Substitutions in a nanobody against a Bacillota cytoplasmic protein

The target is a cytoplasmic protein from Bacillota, or possibly one domain of it, with this sequence: MSNKDIDLVKAKEHSAHNRQSLTTEQVCGCFFCQRIFDSKEIAWSDDDDTAMCPYCGIDAVIGESSGLPITKQFLRSMREYWFTESE

The site combines the target's aromatic-rich C-terminal stretch with a cysteine-bearing loop. The binder is a nanobody, which starts as: ELQLVESGGGLVQAGGSLTVSCAASGRTISDFILGWSRQAPGKERELVAVIKEDGITNYADTVKGRFTISRDNAKNTLYLQMNSLKPEDTAMYYCAAILRGFRYIVYWGQGTQVTVSG

The predicted pose of the binder on its target:
């Protein structure tokens, strides 16, 4: 693990169209607000198969089912890679 | 470049209502995810409401049924209607805009203060 680079580009693929992979109760994280939560907190609409974070509302949710480490450190790395703050 | 300016904050009595607005300039908001967050003194900034490009909304549990987010793309403006206000709603309210892309770009306004007496 420590010598293996996780591909942050491939990792983002797990944050879209992820309803099926998140149906099993599991730990999830949002890589925008960096909160970690249970998948049961996700509120799904009938027409949406991409999770929105129950805390920040951004579709940046990944779960344990992806095989990614759901840790504050990993979520921070994803945040820094995928989001740019502008003025 | 997109700029966001909040307005409409003020002092209101508990049980009252208030609308805050976020005027966008420099770029149209139609392609953006838009949201309101709030921060009370000594607390972390927390999401209040989000409205996506396609109109899908999401609300924090603490405001569901009391707050309504809306967007007016023709006026380039985001709104938050706040009803049944409680002292716990006292905070600086910030609008945000997030542009999807290869990397997401996040824009924040300066905030508008909402103070609920009670």
């Amino acid at each position: 693990m420590s010598n293996k680079d996780i591909d942050l580009v491939k990792a983002k693929e797990h944050s879209a169209h992820n309803r099926q992979s998140l149906t099993t109760e599991q730990v999830c994280g949002c890589f925008f607000c960096q909160r970690i939560f249970d998948s049961k907190e996700i509120a799904w609409s009938d027409d949406d198969d991409t999770a929105m974070c129950p805390y920040c509302g951004i579709d940046a949710v990944i779960g344990e089912s992806s095989g990614l480490p759901i840790t504050k450190q990993f979520l921070r790395s994803m945040r820094e890679y995928w989001f740019t703050e502008s003025e | 470049e997109l700029q966001l300016v909040e307005s409409g904050g003020g002092l209101v009595q508990a049980g009252g209502s208030l609308t805050v607005s976020c005027a966008a300039s420099g770029r149209t908001i139609s392609d953006f995810i838009l949201g309101w967050s709030r921060q009370a003194p000594g607390k972390e900034r927390e999401l209040v409401a989000v409205i996506k490009e396609d109109g899908i909304t999401n609300y924090a549990d603490t405001v569901k049924g009391r707050f309504t987010i809306s967007r007016d793309n023709a006026k380039n403006t985001l709104y938050l209607q706040m009803n049944s206000l409680k002292p716990e709603d006292t905070a600086m309210y910030y609008c945000a805009a997030i542009l999807r892309g290869f990397r997401y770009i996040v824009y924040w306004g300066q905030g508008t203060q909402v103070t609920v007496s009670g």

Numbering is sequential along each chain and follows no antibody scheme. All structures and binding changes here are computed predictions, not measurements.

At the outset, the binder's CDR3 loop pairs backbone to backbone with target Trp82, Thr84 and Ser86, while binder Ile33, Leu47 and Val50 cover the target's loop at Cys56 and Ile58. Each mutant is built on the best binder so far, the working design, and compared with it.

1. Take Arg103→Ser/Tyr104→Thr, which is predicted to hurt binding. In CDR3, Arg103 lies against target Tyr81 and Trp82 and hydrogen-bonds to the Tyr81 backbone. Binder Tyr104 bonds to target Asp59, rests on Phe83 and pairs with the backbone of Trp82 and Thr84. The mutant cannot be placed confidently, perhaps because short polar side chains cover this aromatic surface poorly.

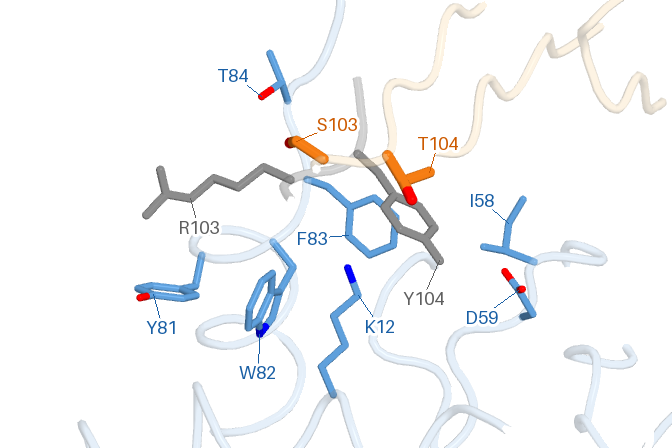
Arg103→Ser/Tyr104→Thr near target Asp59, Tyr81, Trp82 and Phe83, with old side chains gray, new ones orange and target residues blue. The close-ups each come from a single predicted structure, whose polar contacts are dashed; the description keeps to bonds found in a majority of the models.

2. With Tyr104→Leu installed, the nanobody is expected to be an inferior binder. Leucine is hydrophobic, but has neither a ring to lay on target Phe83 nor a hydroxyl for Asp59. No reliable complex emerges, so the value of those features is an inference.

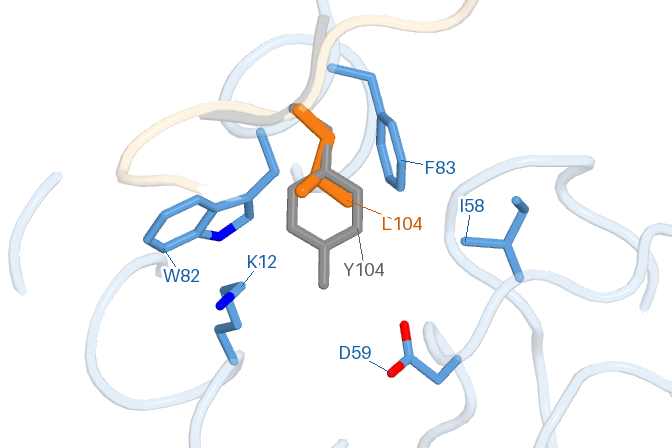
Tyr104→Leu beside target Asp59, Trp82 and Phe83.

3. For Val50→Gln/Val106→Asp, we'd expect weaker binding than the working design's. Val50 in CDR2 touches target Cys56, and Val106 in CDR3 sits against target Phe32, Phe83 and Glu85. Both hydrophobic side chains turn polar, and aspartate would bring a negative charge near that glutamate. The placement is uncertain, and either change could be responsible.

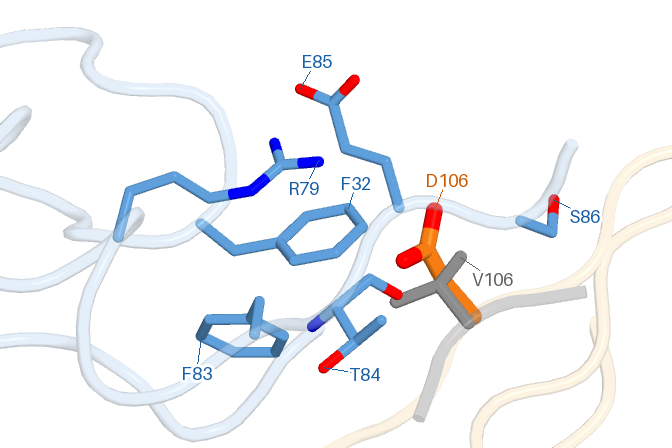
Val106→Asp among target Phe32, Phe83 and Glu85.

4. Should Val106→Tyr be made, recognition of the target is predicted to improve. Tyrosine keeps valine's packing and its backbone bonds to target Thr84 and Ser86, adds packing against Thr84, and hydrogen-bonds to Arg79 and Glu85. These gains apparently outweigh the loss of hydrogen bonds from binder Tyr104 to target Asp59 and from binder Trp108 to target Glu85. Tyr106 is carried forward.

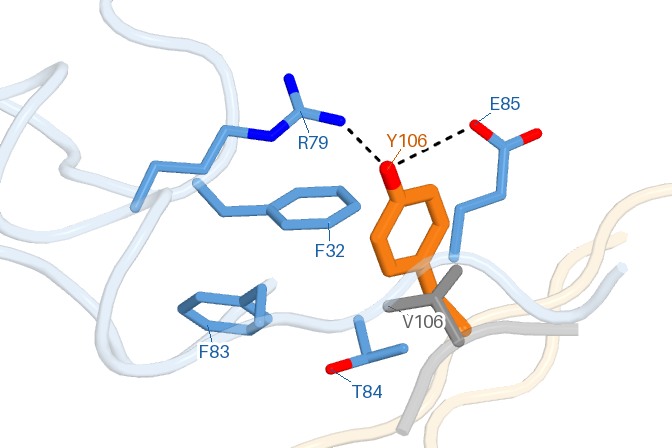
Val106→Tyr with target Phe32, Arg79, Phe83 and Glu85.

5. Against the target, Lys52→Ser/Arg103→Met is modelled to perform worse than the working design. Lys52 in CDR2 forms a salt bridge with target Asp48 and leans on Met52, whereas serine holds no lasting contact. Binder Met103 only grazes target Tyr81, Trp82 and Thr84, without arginine's hydrogen bond. Binder Tyr104 regains its bond to target Asp59, apparently too little compensation.

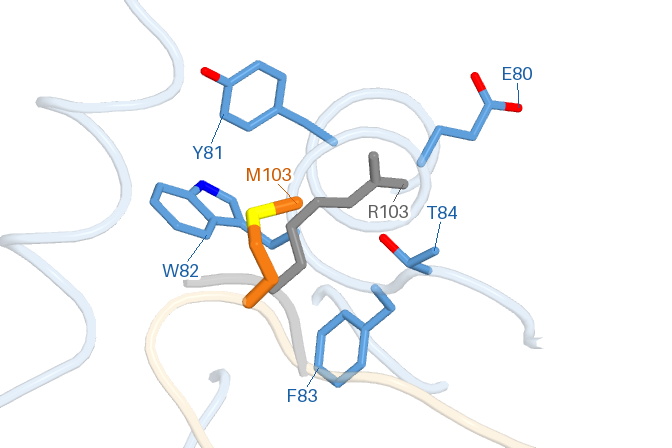
Arg103→Met next to target Tyr81, Trp82 and Thr84.

6. For Tyr104→Phe/Tyr106→Ala, the computed call is greatly weakened binding. Binder Tyr104 currently rests on target Lys12 and Phe83, and phenylalanine removes only its hydroxyl. Alanine at 106 removes the whole ring that meets target Phe32 and Phe83. That looks the larger loss, but the changes come together and yield no trustworthy structure.

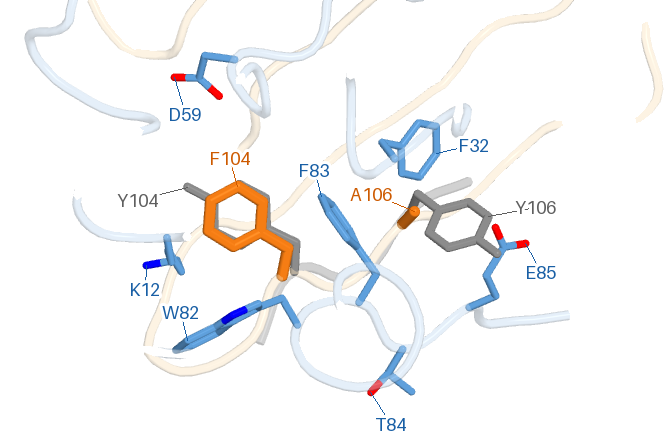
Tyr104→Phe/Tyr106→Ala with target Lys12, Phe32, Phe83 and Glu85.

7. Consider Asn58→Phe, which leaves predicted binding about the same. Asn58 in CDR2 just brushes target Ala43 and Met52, and the phenyl ring settles against both. The hydrophobic match is reasonable, yet it brings no clear benefit here, so the working design keeps asparagine.

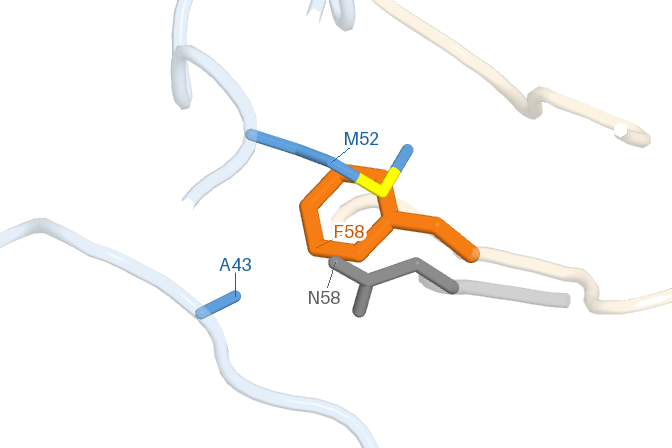
Asn58→Phe alongside target Ala43 and Met52.

8. Carrying Asn58→Ala/Arg103→Ile, the nanobody is predicted to be a far inferior binder. Asn58 has only glancing contact with target Ala43 and Met52 to lose, while isoleucine at 103 cannot reproduce arginine's bond to the target's Tyr81 backbone. I suspect the latter matters more, but it is not isolated, and the binding geometry is unresolved.

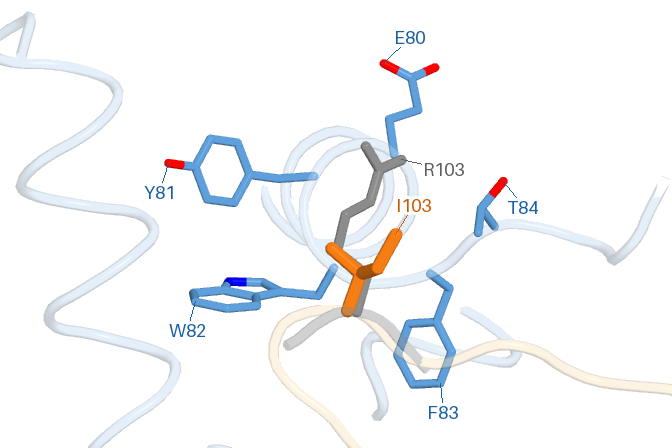
Arg103→Ile near target Tyr81 and Trp82.

9. With Ile105→Lys, we'd expect binding on par with the working design's. Ile105 in CDR3 contacts target Ser86, whereas lysine merely skims target Thr84. Tolerance of so different a side chain suggests that this one contributes little. Isoleucine stays.

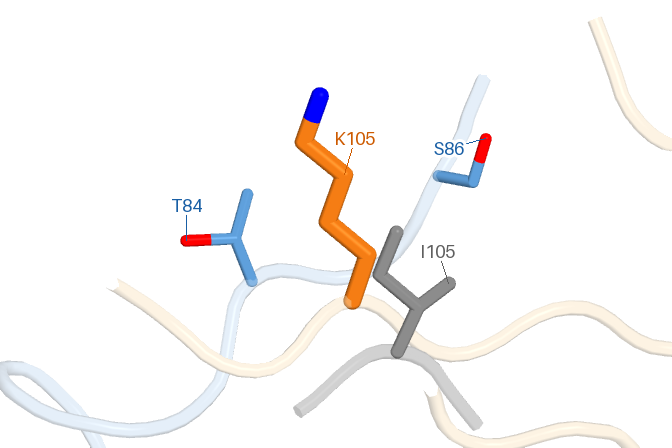
Ile105→Lys beside target Thr84 and Ser86.

10. If Arg103→Asn/Ile105→Leu is introduced, modelled recognition deteriorates. The shorter Asn103 loses the backbone hydrogen bond and hardly reaches target Tyr81 and Trp82, and binder Leu105 makes only faint contact with target Thr84 and Ser86. Since position 105 tolerates lysine, losing arginine is the likelier cause.

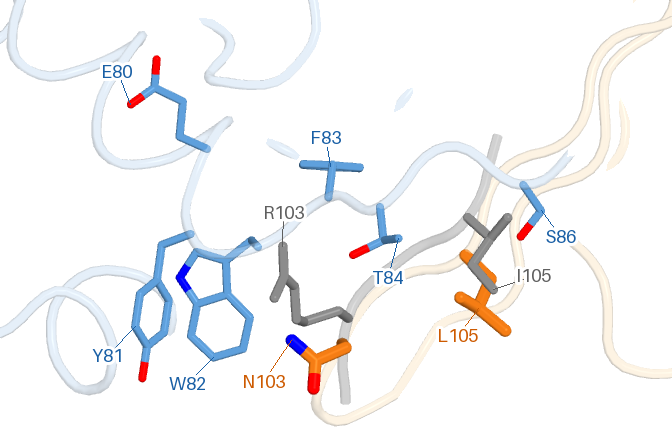
Arg103→Asn/Ile105→Leu along target Tyr81, Trp82, Thr84 and Ser86.

11. The Ile56→Thr/Tyr106→Pro mutant is predicted to perform worse than the working design. Ile56 in CDR2 scarcely meets target Asp47, but binder Tyr106 pairs with the backbone of target Thr84 and Ser86. Proline has no amide hydrogen and would plausibly disrupt that pairing, though there is no dependable structure to confirm it or to clear the threonine.

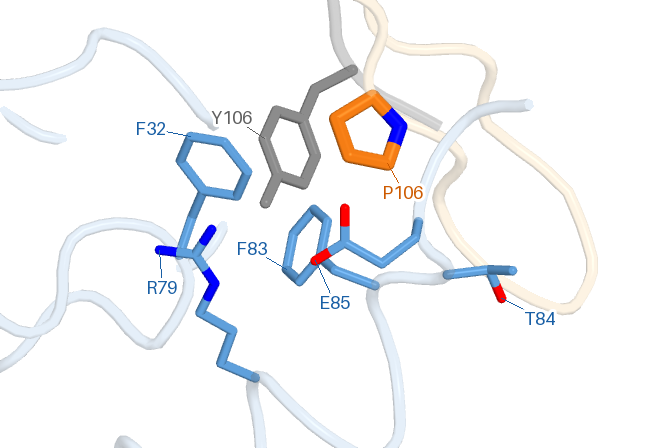
Tyr106→Pro with target Phe32, Phe83, Thr84 and Glu85.

12. For Arg103→Tyr, the prediction is weakened binding. This single substitution shows that arginine itself matters, although the mutant has no well-defined placement. A ring might seem suited to target Tyr81 and Trp82, but it probably cannot mimic a flexible chain that lies along both while donating a hydrogen bond to the backbone.

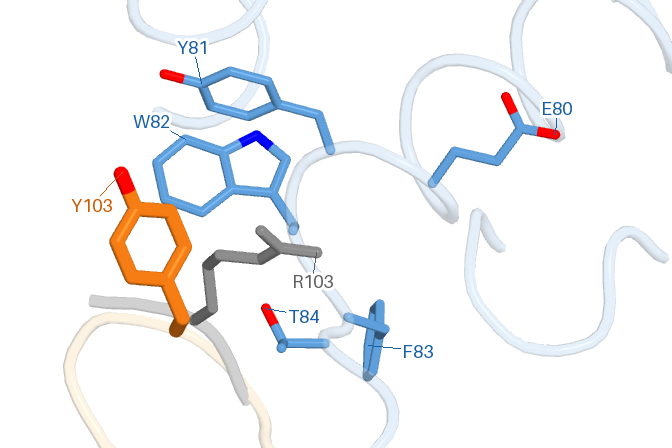
Arg103→Tyr alongside target Tyr81 and Trp82.

13. Now take Asn58→Met/Arg103→Met, which is computed to hurt binding. Met58 gains packing against target Met52 and Gly57. Binder Met103 retains contact with target Trp82 but loses both packing and hydrogen bonding at Tyr81. This fits the idea that length alone cannot replace arginine, though position 58 may also contribute.

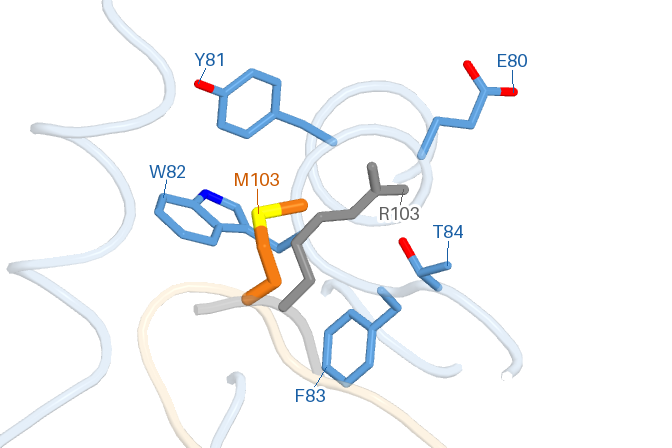
Arg103→Met with target Glu80, Tyr81 and Trp82.

14. With Ile98→Glu in place, we expect a much poorer binder. Ile98 in CDR3 makes a hydrophobic contact with target Ile58. No convincing complex is obtained with glutamate, plausibly because burying a carboxylate there costs hydration without supplying a charged partner.

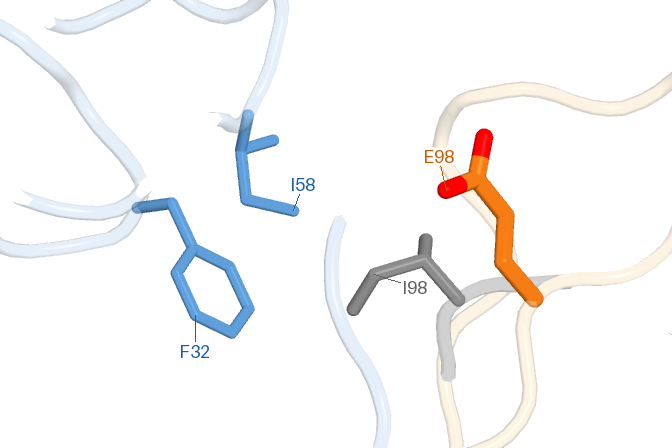
Ile98→Glu near target Phe32 and Ile58.

15. For Asn58→Phe/Tyr106→Ile, we'd expect far stronger binding than the working design's. The nanobody shifts, and Phe58 spreads over target Pro54, Tyr55, Cys56 and Gly57. Binder Ile106 gives up tyrosine's side-chain hydrogen bonds but keeps the backbone pairing and the packing against target Phe32, Phe83 and Glu85. Binder Ile33, Val50 and Lys52 gain contacts with target Ile58, Cys56 and Gly57 respectively, while binder Glu44, Ile98 and Tyr104 lose theirs with target Arg35, Ile58 and Lys12. Phe58 alone is neutral, so isoleucine may allow a seating in which the ring becomes useful. Both are carried forward.

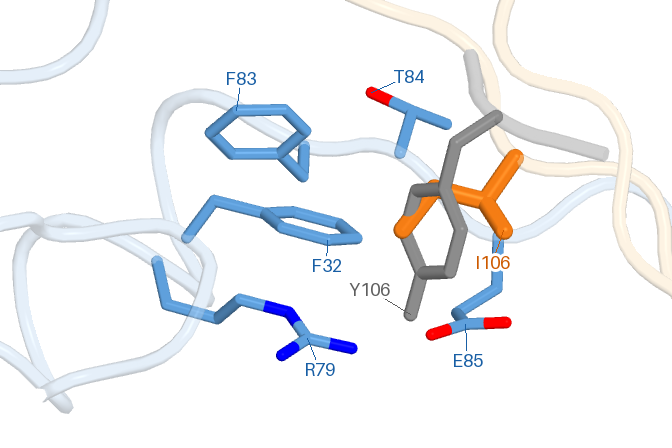
Tyr106→Ile among target Phe32, Arg79, Phe83 and Glu85.

16. Should Phe58→Asn/Ile98→Leu be made, predicted recognition deteriorates sharply. Asn58 hydrogen-bonds to the target's Tyr55 backbone and still touches Tyr55 and Cys56, but no longer covers Pro54 or Gly57. Binder Leu98 keeps target Phe32 and adds Ile58 and Phe83. Losing the ring's broad coverage is the simplest explanation, though leucine could fit poorly despite its extra contacts.

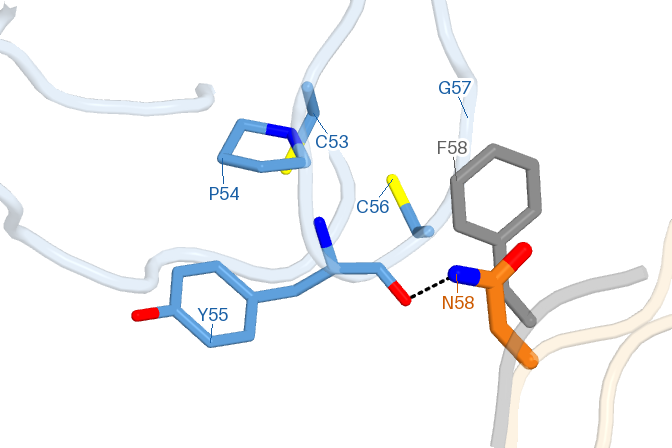
Phe58→Asn against target Pro54, Tyr55, Cys56 and Gly57.

17. Against the target, Tyr104→Arg is modelled to perform far worse than the working design. Arginine preserves the backbone pairing and the contact with target Phe83, and turns the hydrogen bond to Asp59 into a salt bridge. Neighbouring binder Arg103, however, loses its packing against target Trp82. The contacts hardly explain so large a drop, though tyrosine's ring may help organize this stretch.

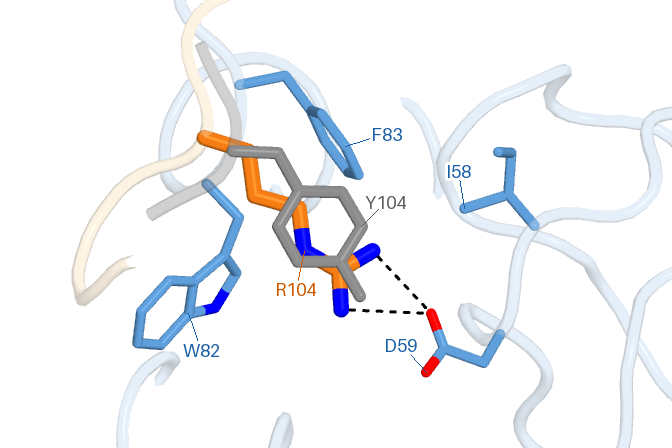
Tyr104→Arg beside target Asp59, Trp82 and Phe83.

18. For Lys52→Arg, the computed call is improved binding. Arginine keeps lysine's hydrogen bond to the target's Gly57 backbone, and its packing moves from Gly57 to Met52. Binder Ile56 and Phe58 also gain contact with target Met52, and the ring reaches target Ala43. The longer side chain seems to seat CDR2 more fully, and it is kept.

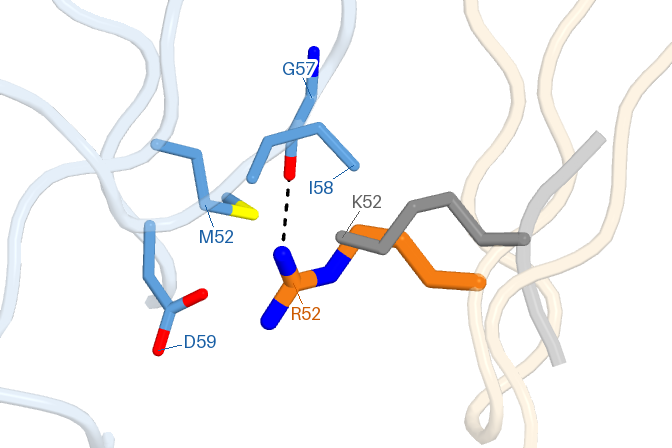
Lys52→Arg with target Met52, Gly57, Ile58 and Asp59.

The best design overall carries Lys52→Arg/Asn58→Phe/Val106→Ile. Its interface is modelled with confidence, and it is predicted to bind far better than the starting nanobody. Its sequence is: ELQLVESGGGLVQAGGSLTVSCAASGRTISDFILGWSRQAPGKERELVAVIREDGITFYADTVKGRFTISRDNAKNTLYLQMNSLKPEDTAMYYCAAILRGFRYIIYWGQGTQVTVSG

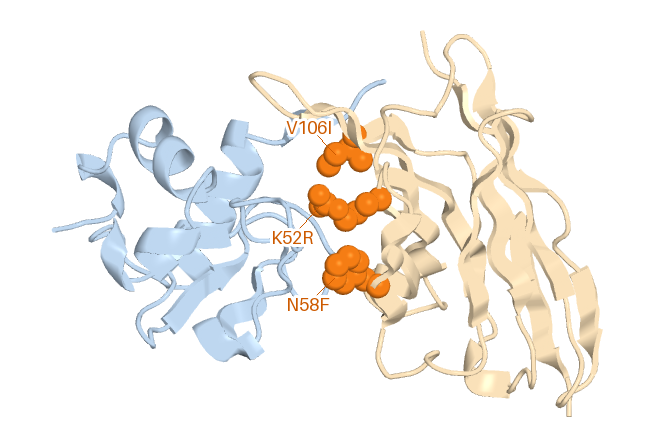
The final complex, with the target pale blue, the binder pale orange and side chains that differ from the start as orange spheres.

The predictions favor a CDR3 that pairs with the backbone of target Trp82, Thr84 and Ser86. Along it, they prefer arginine at binder position 103, against target Tyr81 and Trp82, and tyrosine at 104, between target Asp59 and Phe83. Binder position 106 wants a substantial hydrophobic side chain for target Phe32 and Phe83, with isoleucine doing best in company with binder Phe58. In CDR2, that ring covers the target's Pro54 to Gly57 loop, and arginine at 52 links target Met52 with the Gly57 backbone. Binder position 98 is best left as isoleucine, while 105 appears more permissive.

The changes to avoid in the binder are replacing Arg103 or Tyr104, even to gain a salt bridge, and putting an acid at 98. Aspartate, alanine and proline at 106 also look unfavorable, although each appears only alongside another substitution.